Researcher: Which surface of the target does this binder cover?

Modeller: The target is DCXR from Bugula neritina, possibly just one domain of it. The 89-residue minibinder covers an exposed strand and the largely hydrophobic faces of the helices on either side. The structures and binding effects we discuss are all computed, and none is a measurement.

Researcher: The target sequence is: MGVAYGMSKAALDQFTRSLALDLAPKQVRVNSVNPGFTKTSIFEGIMPKEDVPGFLDSVATIYPLRKVGQPEEVAKAIAFLASSESSFSTGVLLECDGGVHMNTKVVP

The starting binder, our first baseline, is: SSSPSLLFPVRKSKGRPTIVLVLSKTLLALLASQLKKNGSKDIKKAAKKSADAYAKFLKALGIKVDDEDREVMEEVMEIVFKKLKKLLQ

The two are predicted to dock like this:
């Protein structure tokens, strides 16, 4: 088990920043992405296919954007961070999670 | 394109974008697993395998990765593994 305890967002962020500083002199940028719940075909293997849309809709209710992520959406975030369109950004973590990271409210 | 110079880097000098590493919790977990599987004595081997896998991952996402990028990724992965090893101790 690599990072045995499940790396926190804060740990990923700090590792990203530390590595970005180390590699900047080599003209290597280091950024990170933190995706939220993302629709993948694996759910078709663990529940009936007709139940998948309802499950995803229920998960989506806690997301400010009211949807789960699509693989393509995470891929585009990664592509942006890997492209020259972000050439002045290094050491940053991009939340790609429909805003769920801001949903800290406890059910009253 | 020009010969690269940074840690014998393969980055071309004609305005070619810098090579980029995009991390995630999942990627770091996979790299840590590779580090344990290959042992600390063979960081170069782990770095080569992980650089190849990362390049394939980027290509599957539509990101261009040429041979110069691949070579730099291997050198970068070696640095990543050394740093990750210290973090896990």

Does the leucine 21 to glutamine variant bind more tightly than the baseline?

Modeller: No, it is predicted to bind far less tightly. Binder Leu21 lies in a strand that pairs with the target's, making backbone hydrogen bonds to target Arg29 and Asn31 while its side chain rests on Val30. With glutamine, no reliable pose emerges. Glutamine has the same backbone groups, so the likely trouble is a polar amide in a hydrophobic spot.

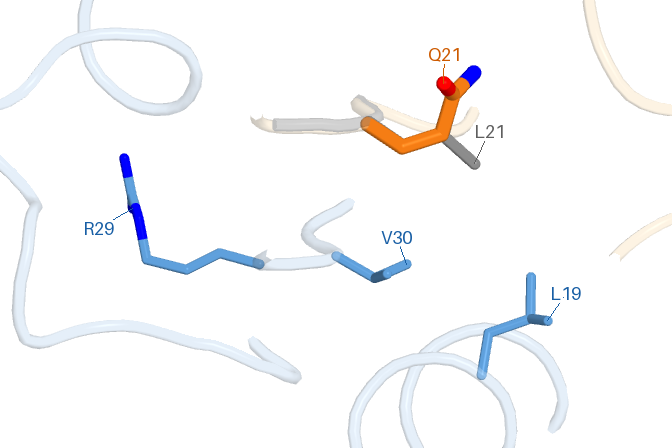
Leucine 21 to glutamine near target Leu19, Arg29 and Val30, with the old side chain gray, the new one orange and target residues blue. The close-ups each come from a single predicted structure, whose polar contacts are dashed; the text counts only contacts that most of the models share.

Researcher: Would the lysine 64 to glutamate variant be preferred over the baseline?

Modeller: No, neither is predicted to bind better. Position 64 is in a binder loop, and neither side chain keeps contact with the target, which probably explains why reversing the charge matters so little.

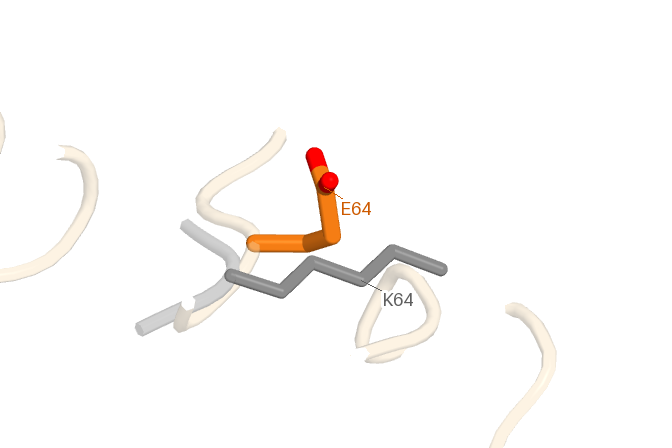
Lysine 64 to glutamate, with no target residue close enough to draw.

Researcher: Is binding impaired by leucine 28 to tryptophan?

Modeller: Yes, predicted binding is impaired. Leu28, on the binder's second helix, lies against target Met7 and Phe15. The tryptophan variant has no dependable placement on the target. Tryptophan is hydrophobic too, but its rigid double ring may be too bulky for the space leucine fills.

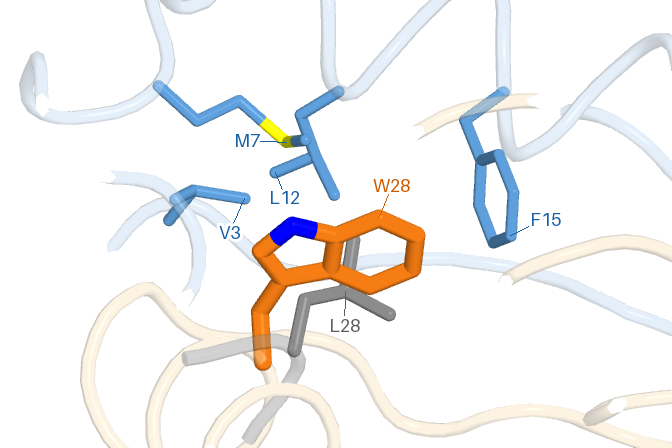
Leucine 28 to tryptophan, with the variant laid onto the earlier design's pose, near target Val3, Met7, Leu12 and Phe15.

Researcher: Tell me plainly whether serine 24 to threonine helps or harms binding.

Modeller: Neither, really, in the prediction. Ser24, in the binder's strand, only grazes target Leu12 and Val33, and threonine does the same. The extra methyl group seems to fit without finding anything useful to touch.

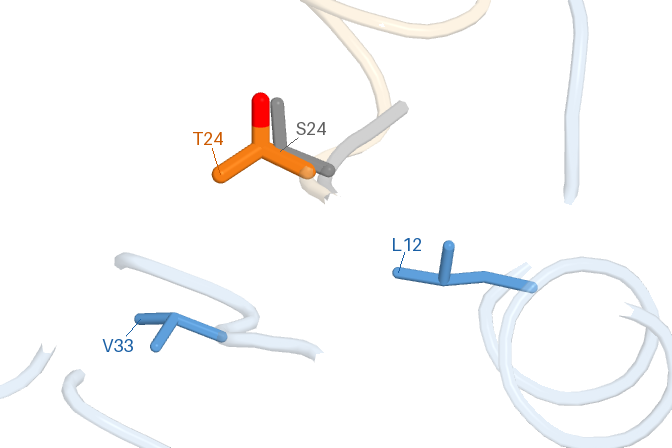
Serine 24 to threonine beside target Leu12 and Val33.

Researcher: Does leucine 6 to isoleucine leave binding better or worse?

Modeller: Neither; computed binding looks about equal. This position in the binder's first helix has no lasting contact with the target before or after, and the mutation only moves a branch within a hydrophobic side chain.

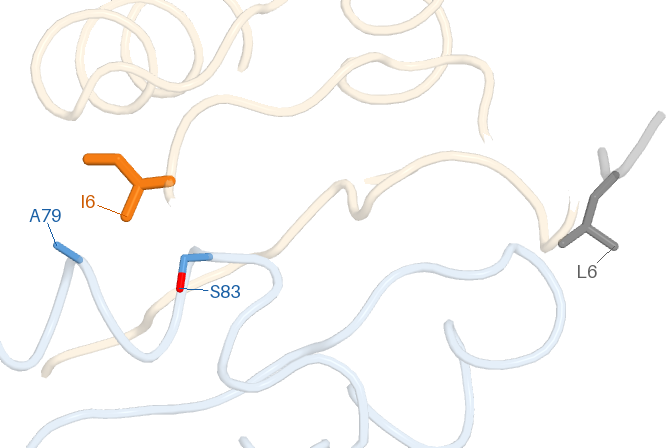
Leucine 6 to isoleucine, with the old binder laid onto the new pose and target Ala79 and Ser83 drawn.

Researcher: Does the valine 80 to leucine variant bind more tightly?

Modeller: No, it is expected to bind about as tightly. Val80, on the binder's fourth helix, meets target Leu19, and leucine keeps that hydrophobic contact. Elsewhere, binder Leu61 reaches target Ala79, with no evident benefit. The position appears to accept either aliphatic side chain, and the baseline keeps its valine.

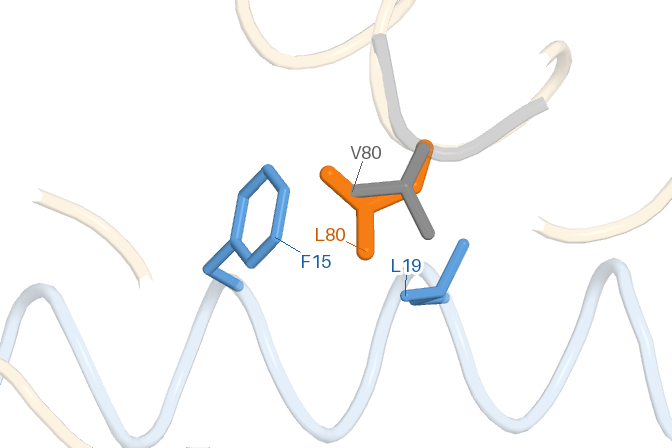
Valine 80 to leucine beside target Phe15 and Leu19.

Researcher: Would the leucine 23 to methionine variant be preferred for engaging the target?

Modeller: No, the baseline is predicted to bind better. The binder's Leu23 continues the strand pairing through backbone hydrogen bonds to target Asn31 and Val33, and it nestles against Phe15, Val30 and Ser32. With methionine, the pose becomes uncertain. Hydrophobicity alone seems insufficient here: a longer, more flexible chain may fill the space less well than branched leucine.

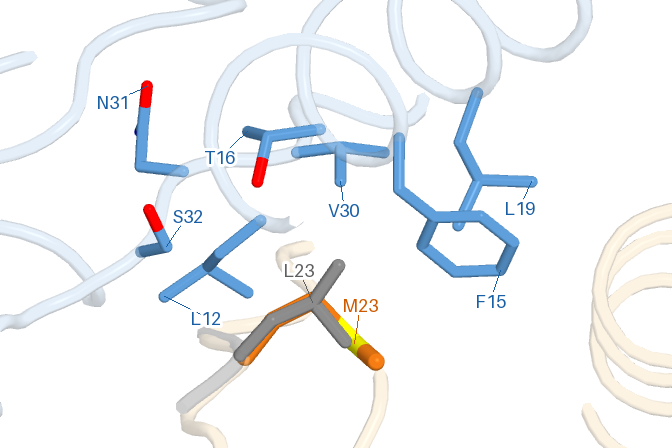
Leucine 23 to methionine among target residues including Phe15, Leu19, Val30, Asn31 and Ser32.

Researcher: Is binding impaired by lysine 83 to glutamate?

Modeller: Yes, and the predicted loss is large. Lys83, on the binder's fourth helix, lies along target Phe15, Ser18 and Leu19, hydrogen bonds to Ser18 and forms a salt bridge with Asp22. The glutamate variant settles into no trustworthy pose. It would put a negative charge beside Asp22, plausibly turning attraction into repulsion.

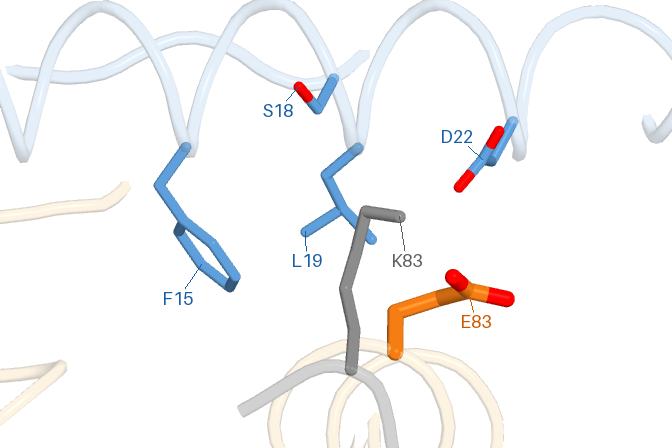
Lysine 83 to glutamate near target Phe15, Ser18, Leu19 and Asp22.

Researcher: Does leucine 28 to glutamate help or harm?

Modeller: It harms predicted binding severely, more than tryptophan does. Leucine's contacts from the second helix to target Met7 and Phe15 again give way to an unresolved pose. Burying a carboxylate against those side chains would mean shedding water with no partner to compensate. Together, the two variants suggest that this site needs both hydrophobicity and moderate size.

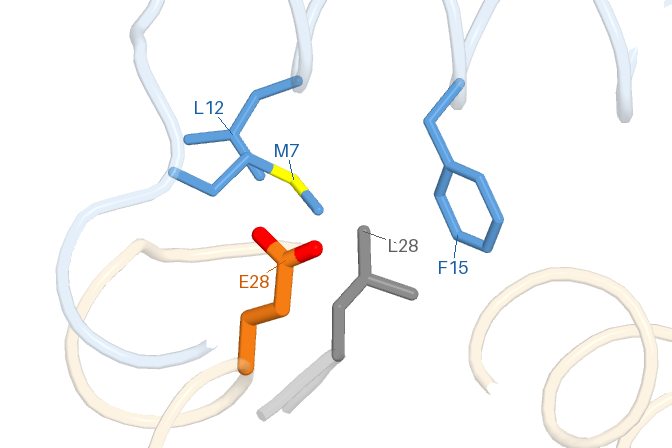
Leucine 28 to glutamate near target Met7, Leu12 and Phe15.

Researcher: Does valine 20 to alanine leave the binder binding better or worse?

Modeller: Better, according to the prediction, so this variant becomes the baseline. Val20, in the loop just before the binder's strand, touches target Arg29 and Ala82, whereas alanine keeps only Ala82. The contacts don't explain the gain by themselves. One possibility is that branched valine crowds the spot and a smaller side chain lets the backbone settle.

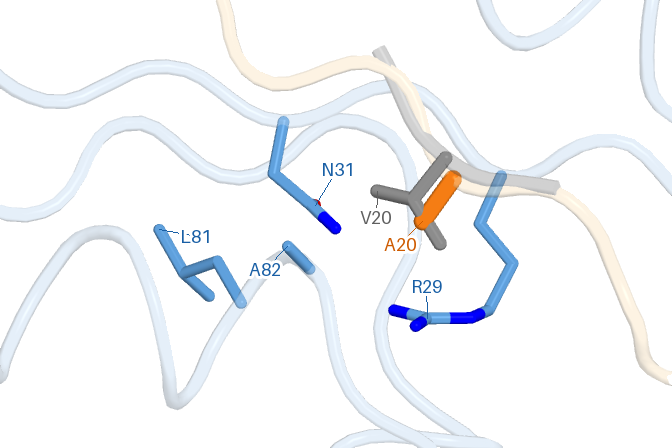
Valine 20 to alanine near target Arg29, Asn31, Leu81 and Ala82.

Researcher: Does the serine 2 to isoleucine variant bind more tightly than this baseline?

Modeller: No, it is modelled as binding less tightly. Position 2 is in the loop at the binder's N-terminus, and neither residue holds a contact with the target, so the contacts leave this result unexplained.

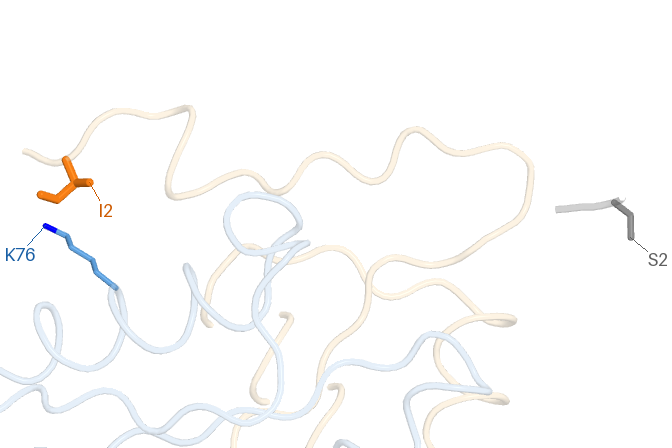
Serine 2 to isoleucine, with the old binder laid onto the new pose and target Lys76 drawn.

Researcher: Would the alanine 20 to serine variant be preferred?

Modeller: No, neither has a predicted edge. Serine keeps this loop position against target Ala82 and adds hydrogen bonds to Arg29 and the backbone of Leu81. Meanwhile, binder Thr18 gains contact with target Gln27, and binder Leu61 loses target Ile78. The new bonds may only repay the cost of taking a hydroxyl out of water. Small size seems to be what counts here, and alanine stays.

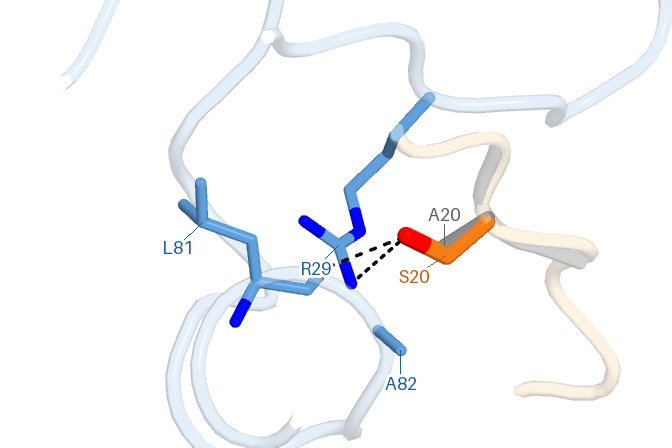
Alanine 20 to serine near target Arg29, Leu81 and Ala82.

Researcher: Is binding impaired by isoleucine 19 to alanine?

Modeller: Yes, the prediction has it weakened. Ile19, in the same binder loop, touches target Val28 and makes a backbone hydrogen bond to Arg29. Alanine retains both, so no lost contact accounts for the drop. A lone methyl group may bury less hydrophobic surface or support the loop less well.

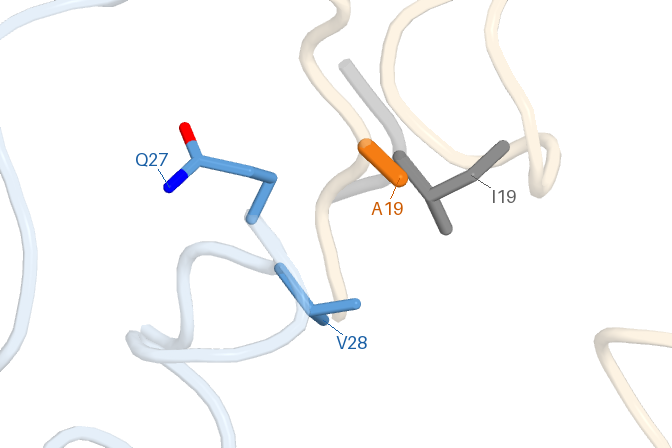
Isoleucine 19 to alanine beside target Gln27 and Val28.

Researcher: Plainly, does lysine 83 to methionine help or harm?

Modeller: It harms computed binding. Methionine still reaches from the fourth helix to target Phe15 and Leu19, and it touches Ser18, but lysine's hydrogen bond to Ser18 and salt bridge with Asp22 are gone. Binder Leu61 also loses target Ile78. With a neutral residue costing something and a negative one costing more, the positive tip appears to contribute beyond the packing.

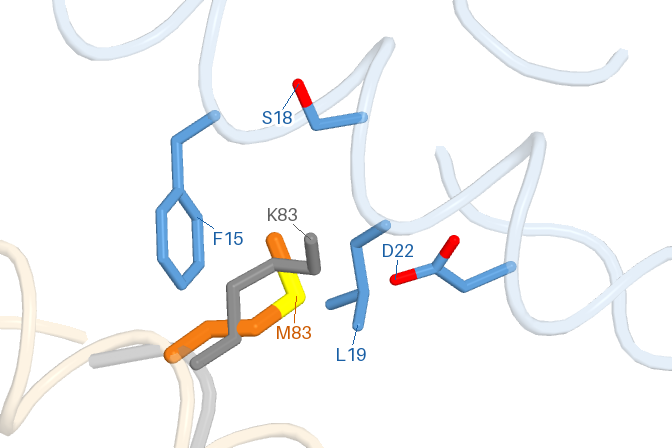
Lysine 83 to methionine near target Phe15, Ser18, Leu19 and Asp22.

Researcher: Does threonine 18 to arginine leave binding better or worse?

Modeller: Predicted binding is better, and the mutation joins Ala20 in the baseline. Thr18, in the loop before the binder's strand, now rests against target Arg29. Arginine only brushes Arg29, Ala82, Ser83 and Ser84, but its surroundings shift. Binder Ala20 gains a backbone hydrogen bond to target Ala82, binder Val22 meets target Ser32, and binder Leu61 meets target Ala79. In exchange, binder Ile19 loses its contact with target Val28 and its backbone bond to Arg29, and binder Ile63 leaves target Ala82. I infer that the benefit comes from a reseated loop, since arginine itself does so little directly.

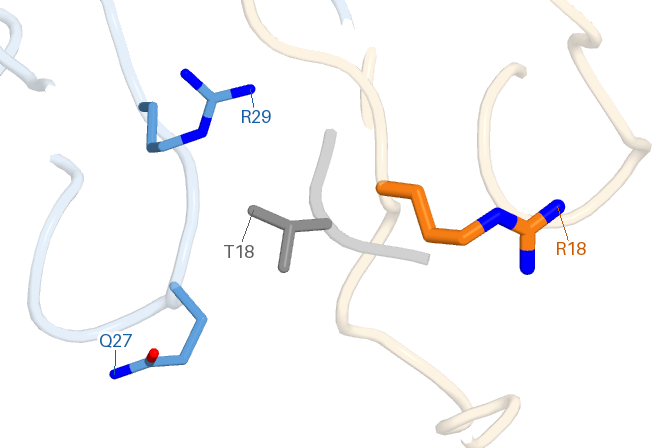
Threonine 18 to arginine near target Gln27 and Arg29.

Researcher: Does the leucine 87 to phenylalanine variant bind more tightly?

Modeller: No, about as tightly in the prediction. Leu87, near the end of the binder's fourth helix, touches target Phe15, and phenylalanine reaches Met7 as well. Binder Ile63 also picks up target Ser83, and binder Ile79 picks up target Leu23. This edge of the patch seems to have room for a ring without rewarding it, so leucine stays.

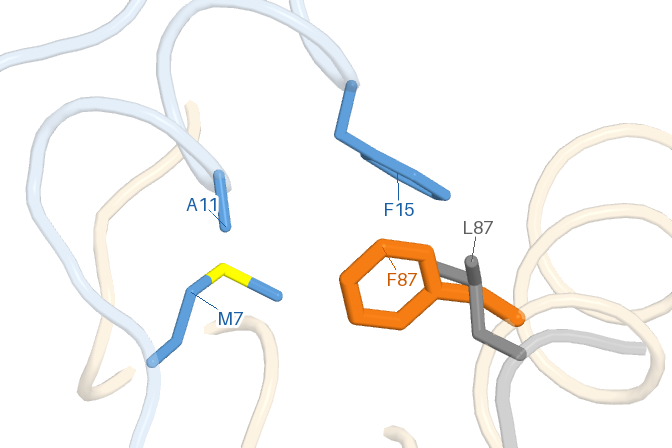
Leucine 87 to phenylalanine near target Met7, Ala11 and Phe15.

Researcher: Would the lysine 83 to arginine variant be preferred over the baseline?

Modeller: No, the two are expected to bind about equally. Arginine keeps lysine's contacts with target Phe15 and Leu19, the hydrogen bond to Ser18 and the salt bridge with Asp22, and it also leans on Asp22. Binder Ile63 gains target Ser83, while binder Val80 loses target Leu19. This fits glutamate and methionine: the site appears to want a long side chain with a positive end, and either will serve. Lysine stays.

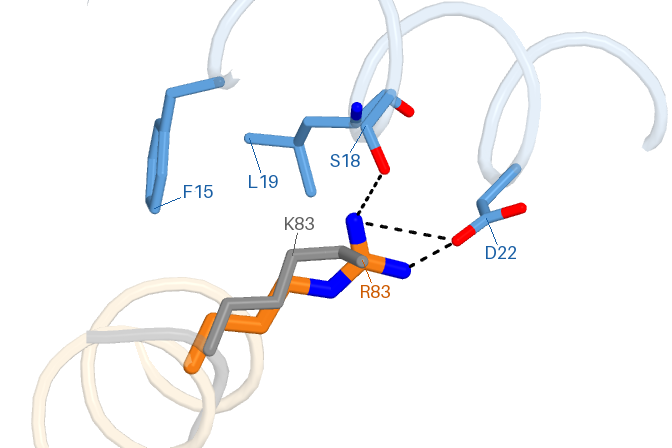
Lysine 83 to arginine near target Phe15, Ser18, Leu19 and Asp22.

Researcher: Which design comes out best overall?

Modeller: The one carrying valine 20 to alanine and threonine 18 to arginine. It is predicted to bind far better than the starting binder, with a confidently modelled interface.

Its sequence is: SSSPSLLFPVRKSKGRPRIALVLSKTLLALLASQLKKNGSKDIKKAAKKSADAYAKFLKALGIKVDDEDREVMEEVMEIVFKKLKKLLQ

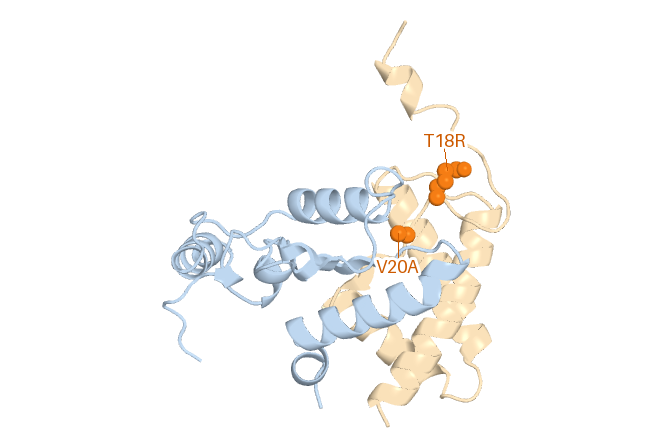
The whole final complex, with the target pale blue, the binder pale orange and the side chains that differ from the start as orange spheres.

Researcher: What does this target want from a binder?

Modeller: The predictions favor a strand that pairs with target Arg29, Asn31 and Val33, with leucines at binder positions 21 and 23 covering target Val30. Around target Phe15 they favor aliphatic side chains: binder Leu23 and Leu28, backed by Val80, Leu84 and Leu87, where positions 80 and 87 tolerate something larger. Binder position 83 does best with lysine or arginine facing target Ser18 and Asp22. On the other flank, binder Val22, Phe57, Leu58, Leu61 and Ile63 cover the helix bearing target Ile78 and Ala82, though no variant tests them.

In the loop before the binder's strand, the predictions favor a small residue at 20, arginine over threonine at 18, and isoleucine over alanine at 19, a comparison made only with Thr18 present. They argue against glutamine at 21, methionine at 23, great bulk or negative charge at 28, losing the positive charge at 83 and, for unclear reasons, isoleucine at 2. Extra contacts alone are no guarantee of tighter predicted binding.